# A nanobody interface on a DSBA-like thioredoxin domain

A single tryptophan sits in a loop of the binding site, alongside helices that offer both hydrocarbon and charged side chains. The site belongs to a DSBA-like thioredoxin domain-containing protein from unclassified Candidatus Rokubacteria, and the binder is a nanobody. All structures and binding effects described here, however plausible, are computed and have not been measured.

Target sequence: MGDDLVIQWKAFPLRPEPDPTVSFKGTYREEGWRRCDAMAQGDGIRFTPWPRDDYPNWSLPALEAAKCVALQGPEAFERLHLRLYEAFFTRSVNIAQPKELVAVIQESGADMPRFLADLESGSAREAVLADYEEALTRDRVRAIPTVIVEGGQRLTGLTDLPTYRKAIESA

Starting nanobody: QVQLQESGGGLVEAGGSLRLSCLGSGLTYSVLRVGWFRQAPGKEREFVASIDWWGIIINYADSVKGRFTISRDNAKNTVYLQMSSLKPEDTAVYYCAGEYSRGRRVWGQGTQVTVSS

In silico complex, binder last:
Amino acid sequence: MGDDLVIQWKAFPLRPEPDPTVSFKGTYREEGWRRCDAMAQGDGIRFTPWPRDDYPNWSLPALEAAKCVALQGPEAFERLHLRLYEAFFTRSVNIAQPKELVAVIQESGADMPRFLADLESGSAREAVLADYEEALTRDRVRAIPTVIVEGGQRLTGLTDLPTYRKAIESA
Amino acid sequence: QVQLQESGGGLVEAGGSLRLSCLGSGLTYSVLRVGWFRQAPGKEREFVASIDWWGIIINYADSVKGRFTISRDNAKNTVYLQMSSLKPEDTAVYYCAGEYSRGRRVWGQGTQVTVSS
């Protein structure tokens, strides 16, 4: 069952600081999204072309939020993870903006007082940096997206759902 | 390492307002929060206010609650301290600090605020 899959998105933060030059329209990102939408059409998943002028210009807020919510257990993390993907790819929410991101975290049903306490401690920030170091040195991530399937298989670049499914089933 | 530069200090009459700015260069992901501290002559440096990177975890010293407001503009890498209803007791050198994990701080050079009666 596809919903039994645990996806550990360990994104390689190419921009650990905000980059105001990042955009969507007329870039490779727009073409990639259209291709993903076309590939996902039979699965009922939509990748809506980004209509806004403000495109997420770094990934660290979302990564930090995910680390905080992961402390509340795997079900809380999975709900947030799916909500983040839907918010970004389908509803065009700028998850690099703290206010928009907090709204997504609330919608996921996370314990918000616990989230804020964990965010304040700084431990999630340290965990994101540890994942970055791991991806750079141990897993040799140099391009994104990179998917590492349990069992060590590596998928680099955009590909289709049947290819991902086959990799997962072969693990 | 972050480098911090304060500005906006000066002489102001009691009851007046000032806005301090802390321009951060080299702000990296490892800087958890930015705070304002102050030191009056002959006294220890004391906490005034802090704001985290997200702008949602904000703390104030009791002595300034309701009078001072901390805010940040991430696009300008700047943290502000809006001071209103100033009192002579607020006279001090005000310092901006970037706080890393485990409490390590990097300090700006400070800006003088003098509140006259």
């Amino acid at each position: 069952m596809g919903d039994d899959l645990v996806i550990q998105w360990k994104a390689f933060p190419l921009r650990p600081e905000p980059d105001p030059t990042v955009s969507f329209k007329g870039t490779y990102r727009e073409e990639g999204w259209r291709r993903c939408d076309a590939m996902a059409q039979g699965d009922g998943i939509r990748f809506t072309p980004w209509p806004r002028d403000d495109y997420p210009n770094w990934s660290l807020p979302a990564l930090e939020a995910a680390k905080c919510v992961a402390l509340q257990g795997p079900e809380a993390f999975e709900r947030l993870h799916l909500r983040l993907y839907e918010a970004f790819f389908t509803r065009s929410v700028n998850i690099a903006q703290p206010k928009e991101l907090v709204a997504v975290i609330q919608e996921s049903g996370a314990d918000m007082p616990r989230f804020l306490a964990d965010l304040e401690s700084g431990s999630a920030r340290e965990a994101v940096l540890a994942d970055y170091e791991e991806a750079l040195t141990r897993d040799r991530v140099r391009a994104i997206p990179t998917v590492i399937v349990e069992g060590g298989q590596r998928l680099t670049g955009l590909t289709d759902l049947p290819t991902y499914r086959k990799a997962i089933e072969s693990a | 390492q972050v480098q911090l530069q304060e500005s906006g200090g000066g002489l102001v009459e009691a009851g007046g307002s000032l806005r301090l700015s802390c321009l951060g260069s080299g702000l990296t992901y490892s800087v958890l929060r930015v705070g304002w501290f102050r030191q009056a002559p002959g006294k220890e440096r004391e906490f005034v206010a802090s704001i985290d990177w997200w702008g949602i975890i904000i703390n104030y010293a009791d002595s300034v609650k309701g009078r001072f407001t901390i805010s940040r503009d991430n696009a300008k890498n700047t943290v502000y301290l809006q001071m209103s209803s100033l009192k002579p007791e607020d006279t001090a050198v005000y310092y901006c600090a970037g706080e890393y994990s485990r409490g390590r701080r990097v300090w700006g050079q400070g800006t003088q605020v003098t509140v006259s009666s």

Numbering is sequential along each chain and follows no antibody scheme. At the start, binder Y29 in CDR1 lies against that tryptophan, target W58. In CDR2, binder W54 meets a hydrophobic patch of target P61, A65, P98, L101, V102, I105, F115 and L119, and hydrogen-bonds to target E64. CDR3 reaches target E126. Each trial changes the nanobody and is compared with the parent sequence, the best design so far.

## Contacts across the three loops

The first trial combines D52F, W54F and R102H, and gives a far poorer predicted binder. No reliable pose emerges. Binder D52 and R102 only graze the target in the parent, so suspicion falls on W54F: phenylalanine is smaller and lacks the ring NH that can bond to target E64.

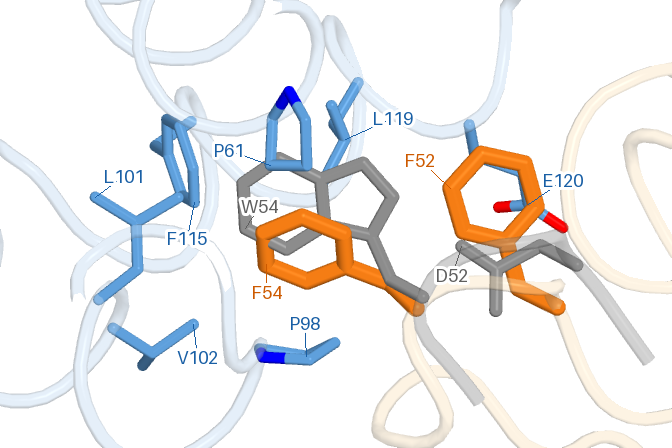
W54F and D52F near target P61, P98, L119 and E120, with old side chains gray, new ones orange and target residues blue. Only one of the repeated predictions is pictured each time, with dashes for its possible hydrogen bonds; the text follows the consensus of the predictions, so the two can differ.

S101P, in CDR3, is predicted to be helpful. Serine hydrogen-bonds to target E126, whereas proline gives up that bond and rests against both E126 and R125. Binder R102 also settles against E126, and Y29 reaches target P61. Broader contact and a stiffer loop plausibly outweigh the lost bond, and S101P enters the parent sequence.

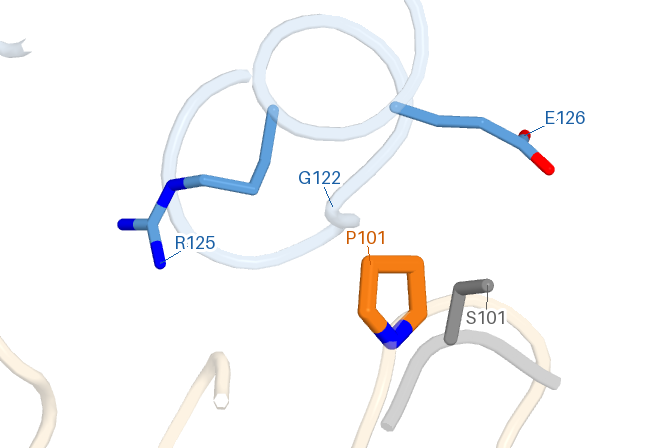
S101P beside target G122, R125 and E126.

Together, L32H, R33K and I56V are predicted to be harmful. Binder H32 bonds to the backbone of target E120 but loses leucine's contact with R125. K33 drops arginine's bond to that backbone, and the shorter V56 only skims target L116 and L119. Binder Y29 also leaves target W58, P61 and E64 for P16, E17 and L129.

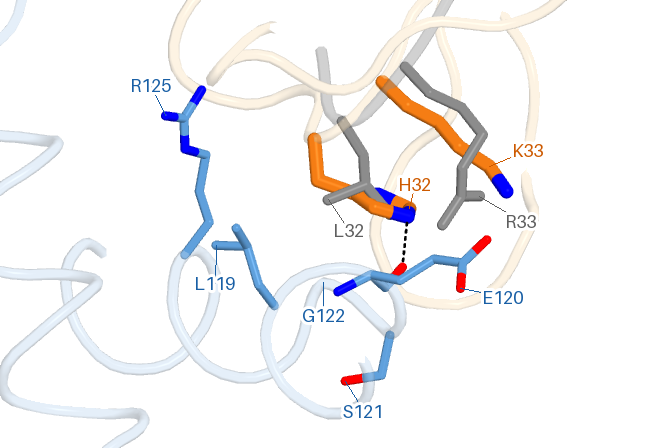
L32H and R33K near target E120, G122 and R125.

## The aromatic side chains of CDR1 and CDR2

Placing tyrosines in CDR2, through W53Y, W54Y and I57Y, produces a much poorer predicted binder with no dependable pose. In the parent, binder W53 covers target W58, P61 and P98, while I57 meets L119 and E120. Tyrosine brings a polar hydroxyl to these largely nonpolar contacts, though the harm cannot be assigned to one position.

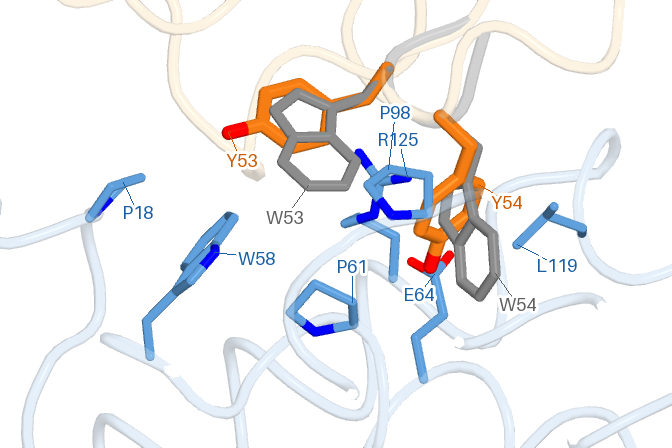
W54Y and W53Y laid onto the parent's pose, near target W58, P61, E64 and P98.

Y29V, W54Y and R102H are predicted to be very harmful, and placement is again uncertain. Valine cannot reproduce binder Y29's side-chain bonds to target E64 and the L60 backbone. Histidine, usually neutral, is ill suited to R102's salt bridge with target E126, and the indole at 54 is gone too.

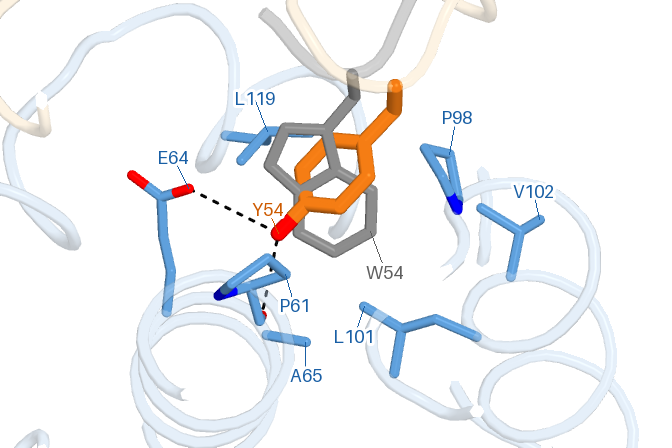
W54Y among target P61, E64, A65, L101 and L119.

The variant with Y29S, W54R and I57T is also a far poorer predicted binder, without a trustworthy pose. Serine and threonine remove hydrocarbon surface. Arginine at 54 would put a charge into the hydrophobic patch, probably a high cost even with target E64 nearby.

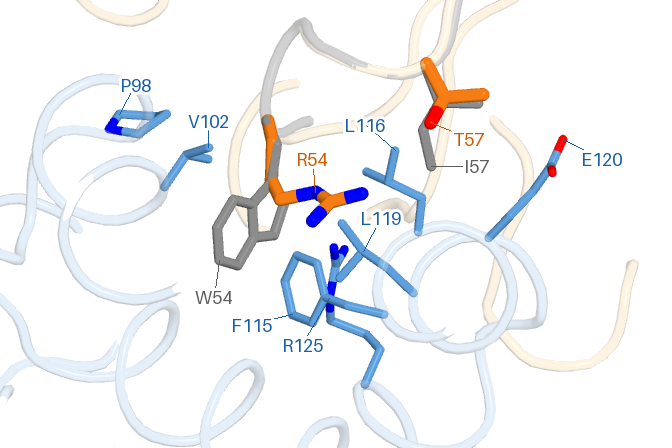
W54R and I57T laid onto the parent's pose, near target V102, F115, L119 and E120.

## Around target W58 and R125

D52N, W53S and I56V are predicted to be harmless, performing about as well as the parent sequence, which is kept. Binder S53 trades tryptophan's nonpolar contacts for a hydrogen bond to target R125, while N52 and V56 make only slight contact. Binder Y29 leaves target W58, but T28 moves against W58 and P18 and bonds to R125 through its backbone. These gains may offset the missing ring.

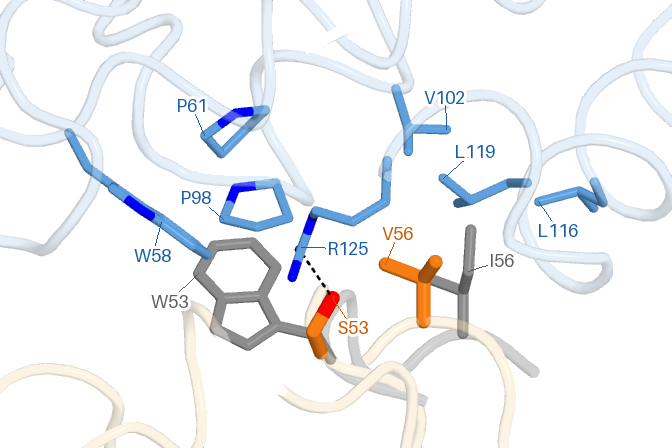
W53S and I56V near target W58, P61, L119 and R125.

On its own, L32H makes a poorer predicted binder. Histidine keeps leucine's contact with target G122 but loses R125, and forms no bond to E120. Binder Y29 again abandons target W58, P61 and E64 for P16, E17 and L129. With tryptophan still at 53, that exchange appears unfavorable.

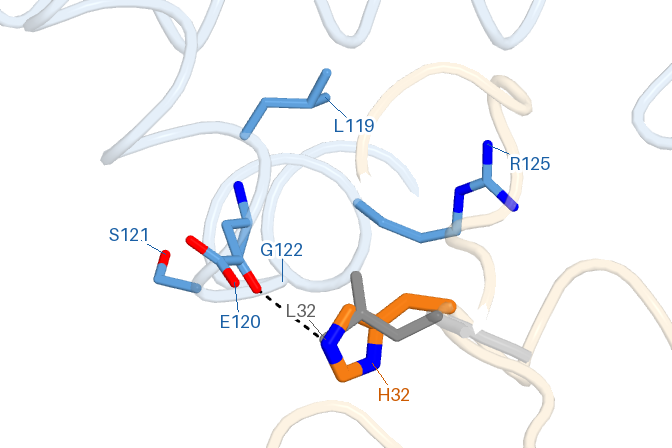
L32H beside target E120, G122 and R125.

The combination of Y29R, W54I and P101K is predicted to be harmful. Binder R29 and K101 form salt bridges with target E17 and E126, respectively. However, the pose shifts, and I54 loses much of the hydrophobic patch along with the bond to target E64. The new charge pairs seem unable to compensate.

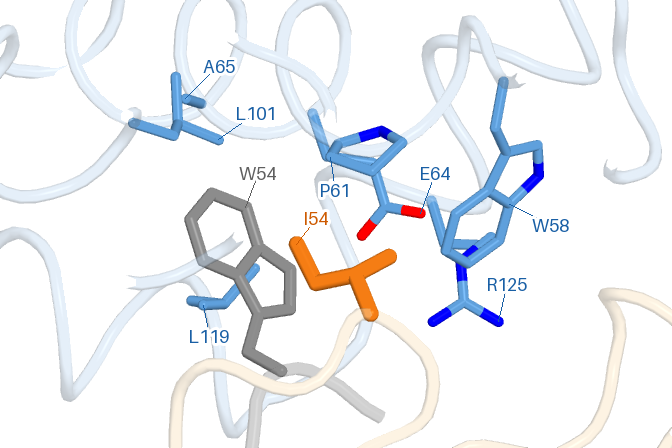
W54I near target W58, P61, E64 and L119.

Combining L32H, D52N and W53S yields a better predicted binder, and all three changes are carried forward. Binder H32 bonds to the backbone of target E120 and S53 to R125, while N52 remains peripheral. As Y29 leaves target W58, binder T28 takes up W58 and P18. A histidine that is unfavorable alone thus fits in this company, perhaps because the small serine lets CDR1 settle differently.

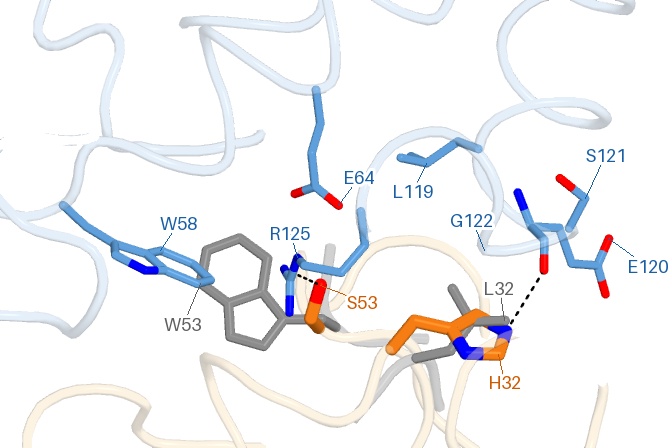
L32H and W53S near target W58, E120, G122 and R125.

Y29W, S53D and R102K give a much poorer predicted binder. Binder W29 adds contact with target L60 and Y132, and K102 preserves the salt bridge to E126. Binder D53 pairs with target R125 but also sits close to the negative E64, and T28 loses its contacts. Repulsion and the disturbed CDR1 are both possible causes.

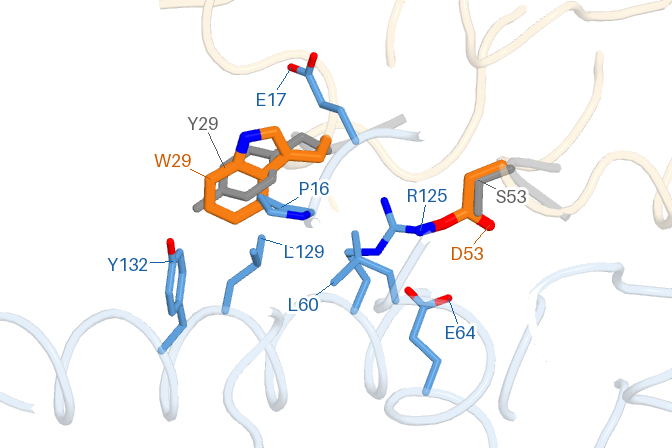
Y29W and S53D near target P16, E17, E64, R125 and Y132.

The single change S53K is predicted to be strongly harmful. It replaces the hydrogen bond to target R125 with a neighboring positive charge, and the likely repulsion seems to spread its effects. Binder V31 loses its backbone bond to R125, R33 its bond to target E120, and I57 its contact with target L119.

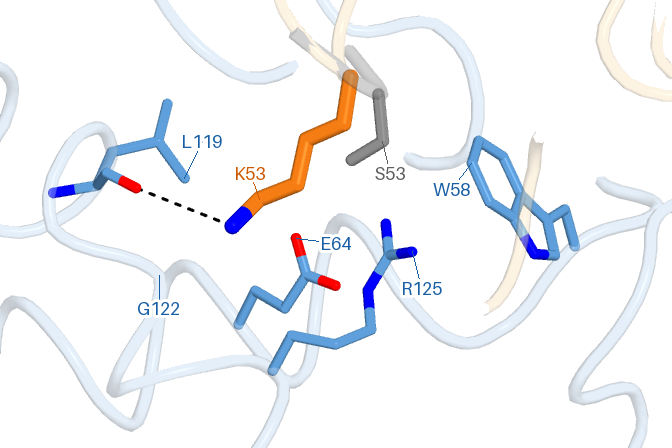
S53K near target E64 and R125.

## The hydrophobic patch and its flanks

With T28S, Y29D and I57M, the nanobody is a far poorer predicted binder. Binder S28 retains the backbone bond to target R125 but loses P18 and W58. D29 gives up tyrosine's contacts with target P16, R125 and L129 and sets a negative charge beside E17, probably unfavorably. Binder M57 trades target L119 for L116.

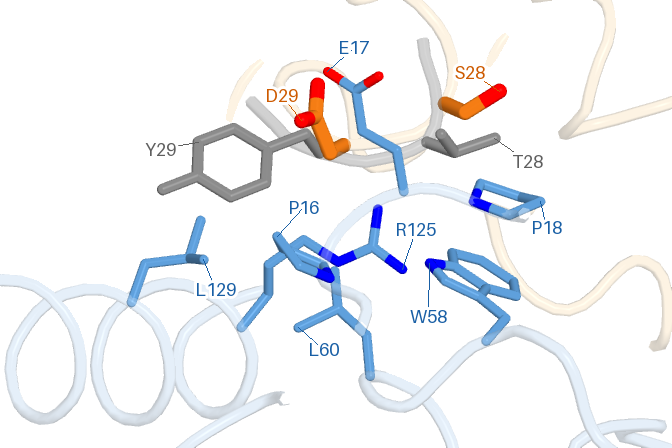
Y29D and T28S near target P16, E17, P18, W58 and L129.

N52L, S53W and W54L are predicted to be very harmful. Binder L52 gains contact with target L119 and E120, and W53 touches W58, P61 and R125 while taking over the bond to E64. Binder L54, however, reaches only target P61, P98 and L119. A tryptophan next door apparently cannot make up for leaving the patch underfilled.

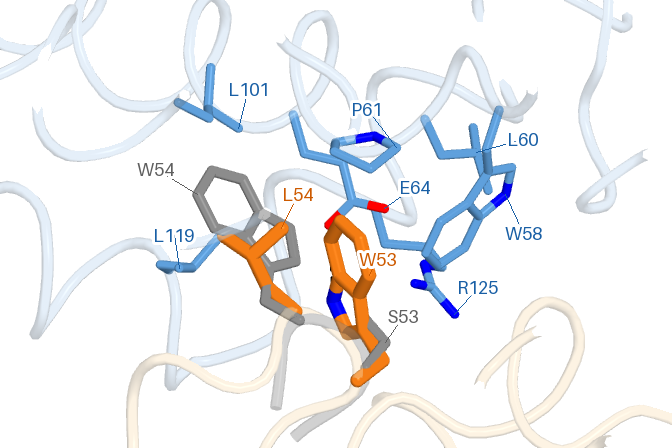
W54L and S53W near target W58, P61, E64, L119 and R125.

In CDR1, T28V, V31I and R33K are predicted to be helpful, and they join the parent sequence. Binder V28 moves from target P18 and W58 to E17, and I31 keeps the backbone bond to R125. K33 only brushes target E120, while binder H32 exchanges its E120 bond for contact with R125. These contacts do not clearly explain the gain.

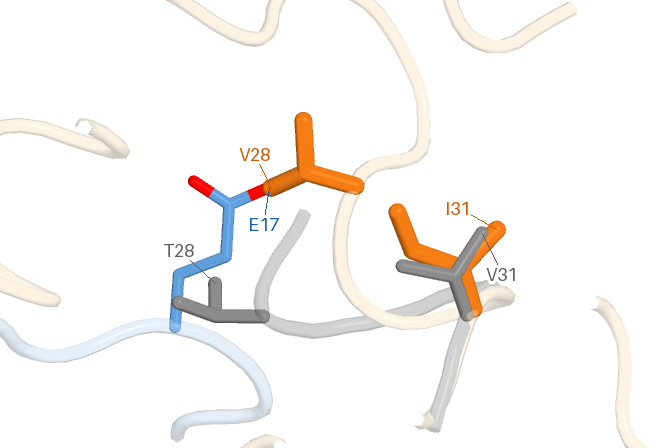
T28V and V31I near target E17, with the old binder laid onto the new pose.

S53N, I57L and P101W make a much poorer predicted binder. Binder N53 switches the hydrogen bond from target R125 to E64, while L57 keeps isoleucine's partners. The bulky W101 leaves target R125 for G122 and S123. Binder R102 loses its salt bridge to target E126, and V28 and N74 lose E17 and W58, respectively, suggesting disruption on both flanks.

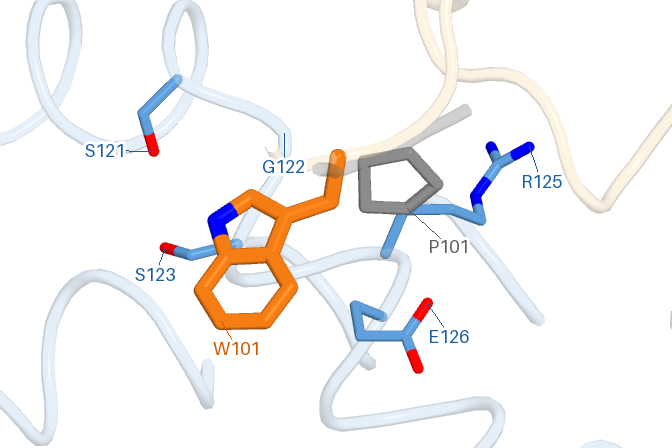
P101W near target G122, S123, R125 and E126.

## The assembled interface

The best design carries T28V, V31I, L32H, R33K, D52N, W53S and S101P. It is a far better predicted binder than the starting nanobody, and its interface is modelled with confidence.

Final nanobody: QVQLQESGGGLVEAGGSLRLSCLGSGLVYSIHKVGWFRQAPGKEREFVASINSWGIIINYADSVKGRFTISRDNAKNTVYLQMSSLKPEDTAVYYCAGEYPRGRRVWGQGTQVTVSS

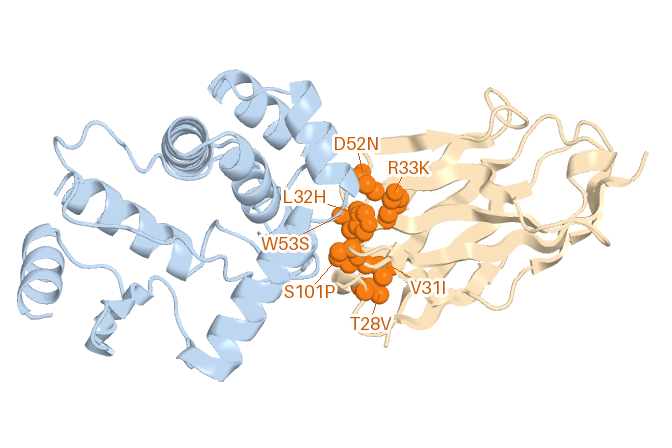
The final complex, with the target pale blue, the binder pale orange and side chains that differ from the start as orange spheres.

## What the target wants from a binder

The predictions favor tryptophan at binder position 54, where it spans the hydrophobic patch and bonds to target E64. Every variant replacing it fares worse, although each also carries other changes.

Target R125 gathers hydrogen bonds from binder S53 and the backbones of Y29 and I31, and lies against H32 and P101. Small, neutral serine suits position 53, and histidine at 32 is favored only in a design that also has S53 and N52. Proline at 101 is the one improvement shown in isolation. On the flanks, the predictions favor keeping binder Y29 against target P16, E17 and L129, binder I57 against target L116, L119 and E120, and binder R102 paired with target E126. Framework N74 covers target P18 and W58.

The clearest thing to avoid is a positive charge at binder 53, beside target R125. On less direct evidence, the predictions also disfavor acidic side chains beside target E17 or E64, a bulky ring at binder 101, and new salt bridges gained at the expense of the hydrophobic patch.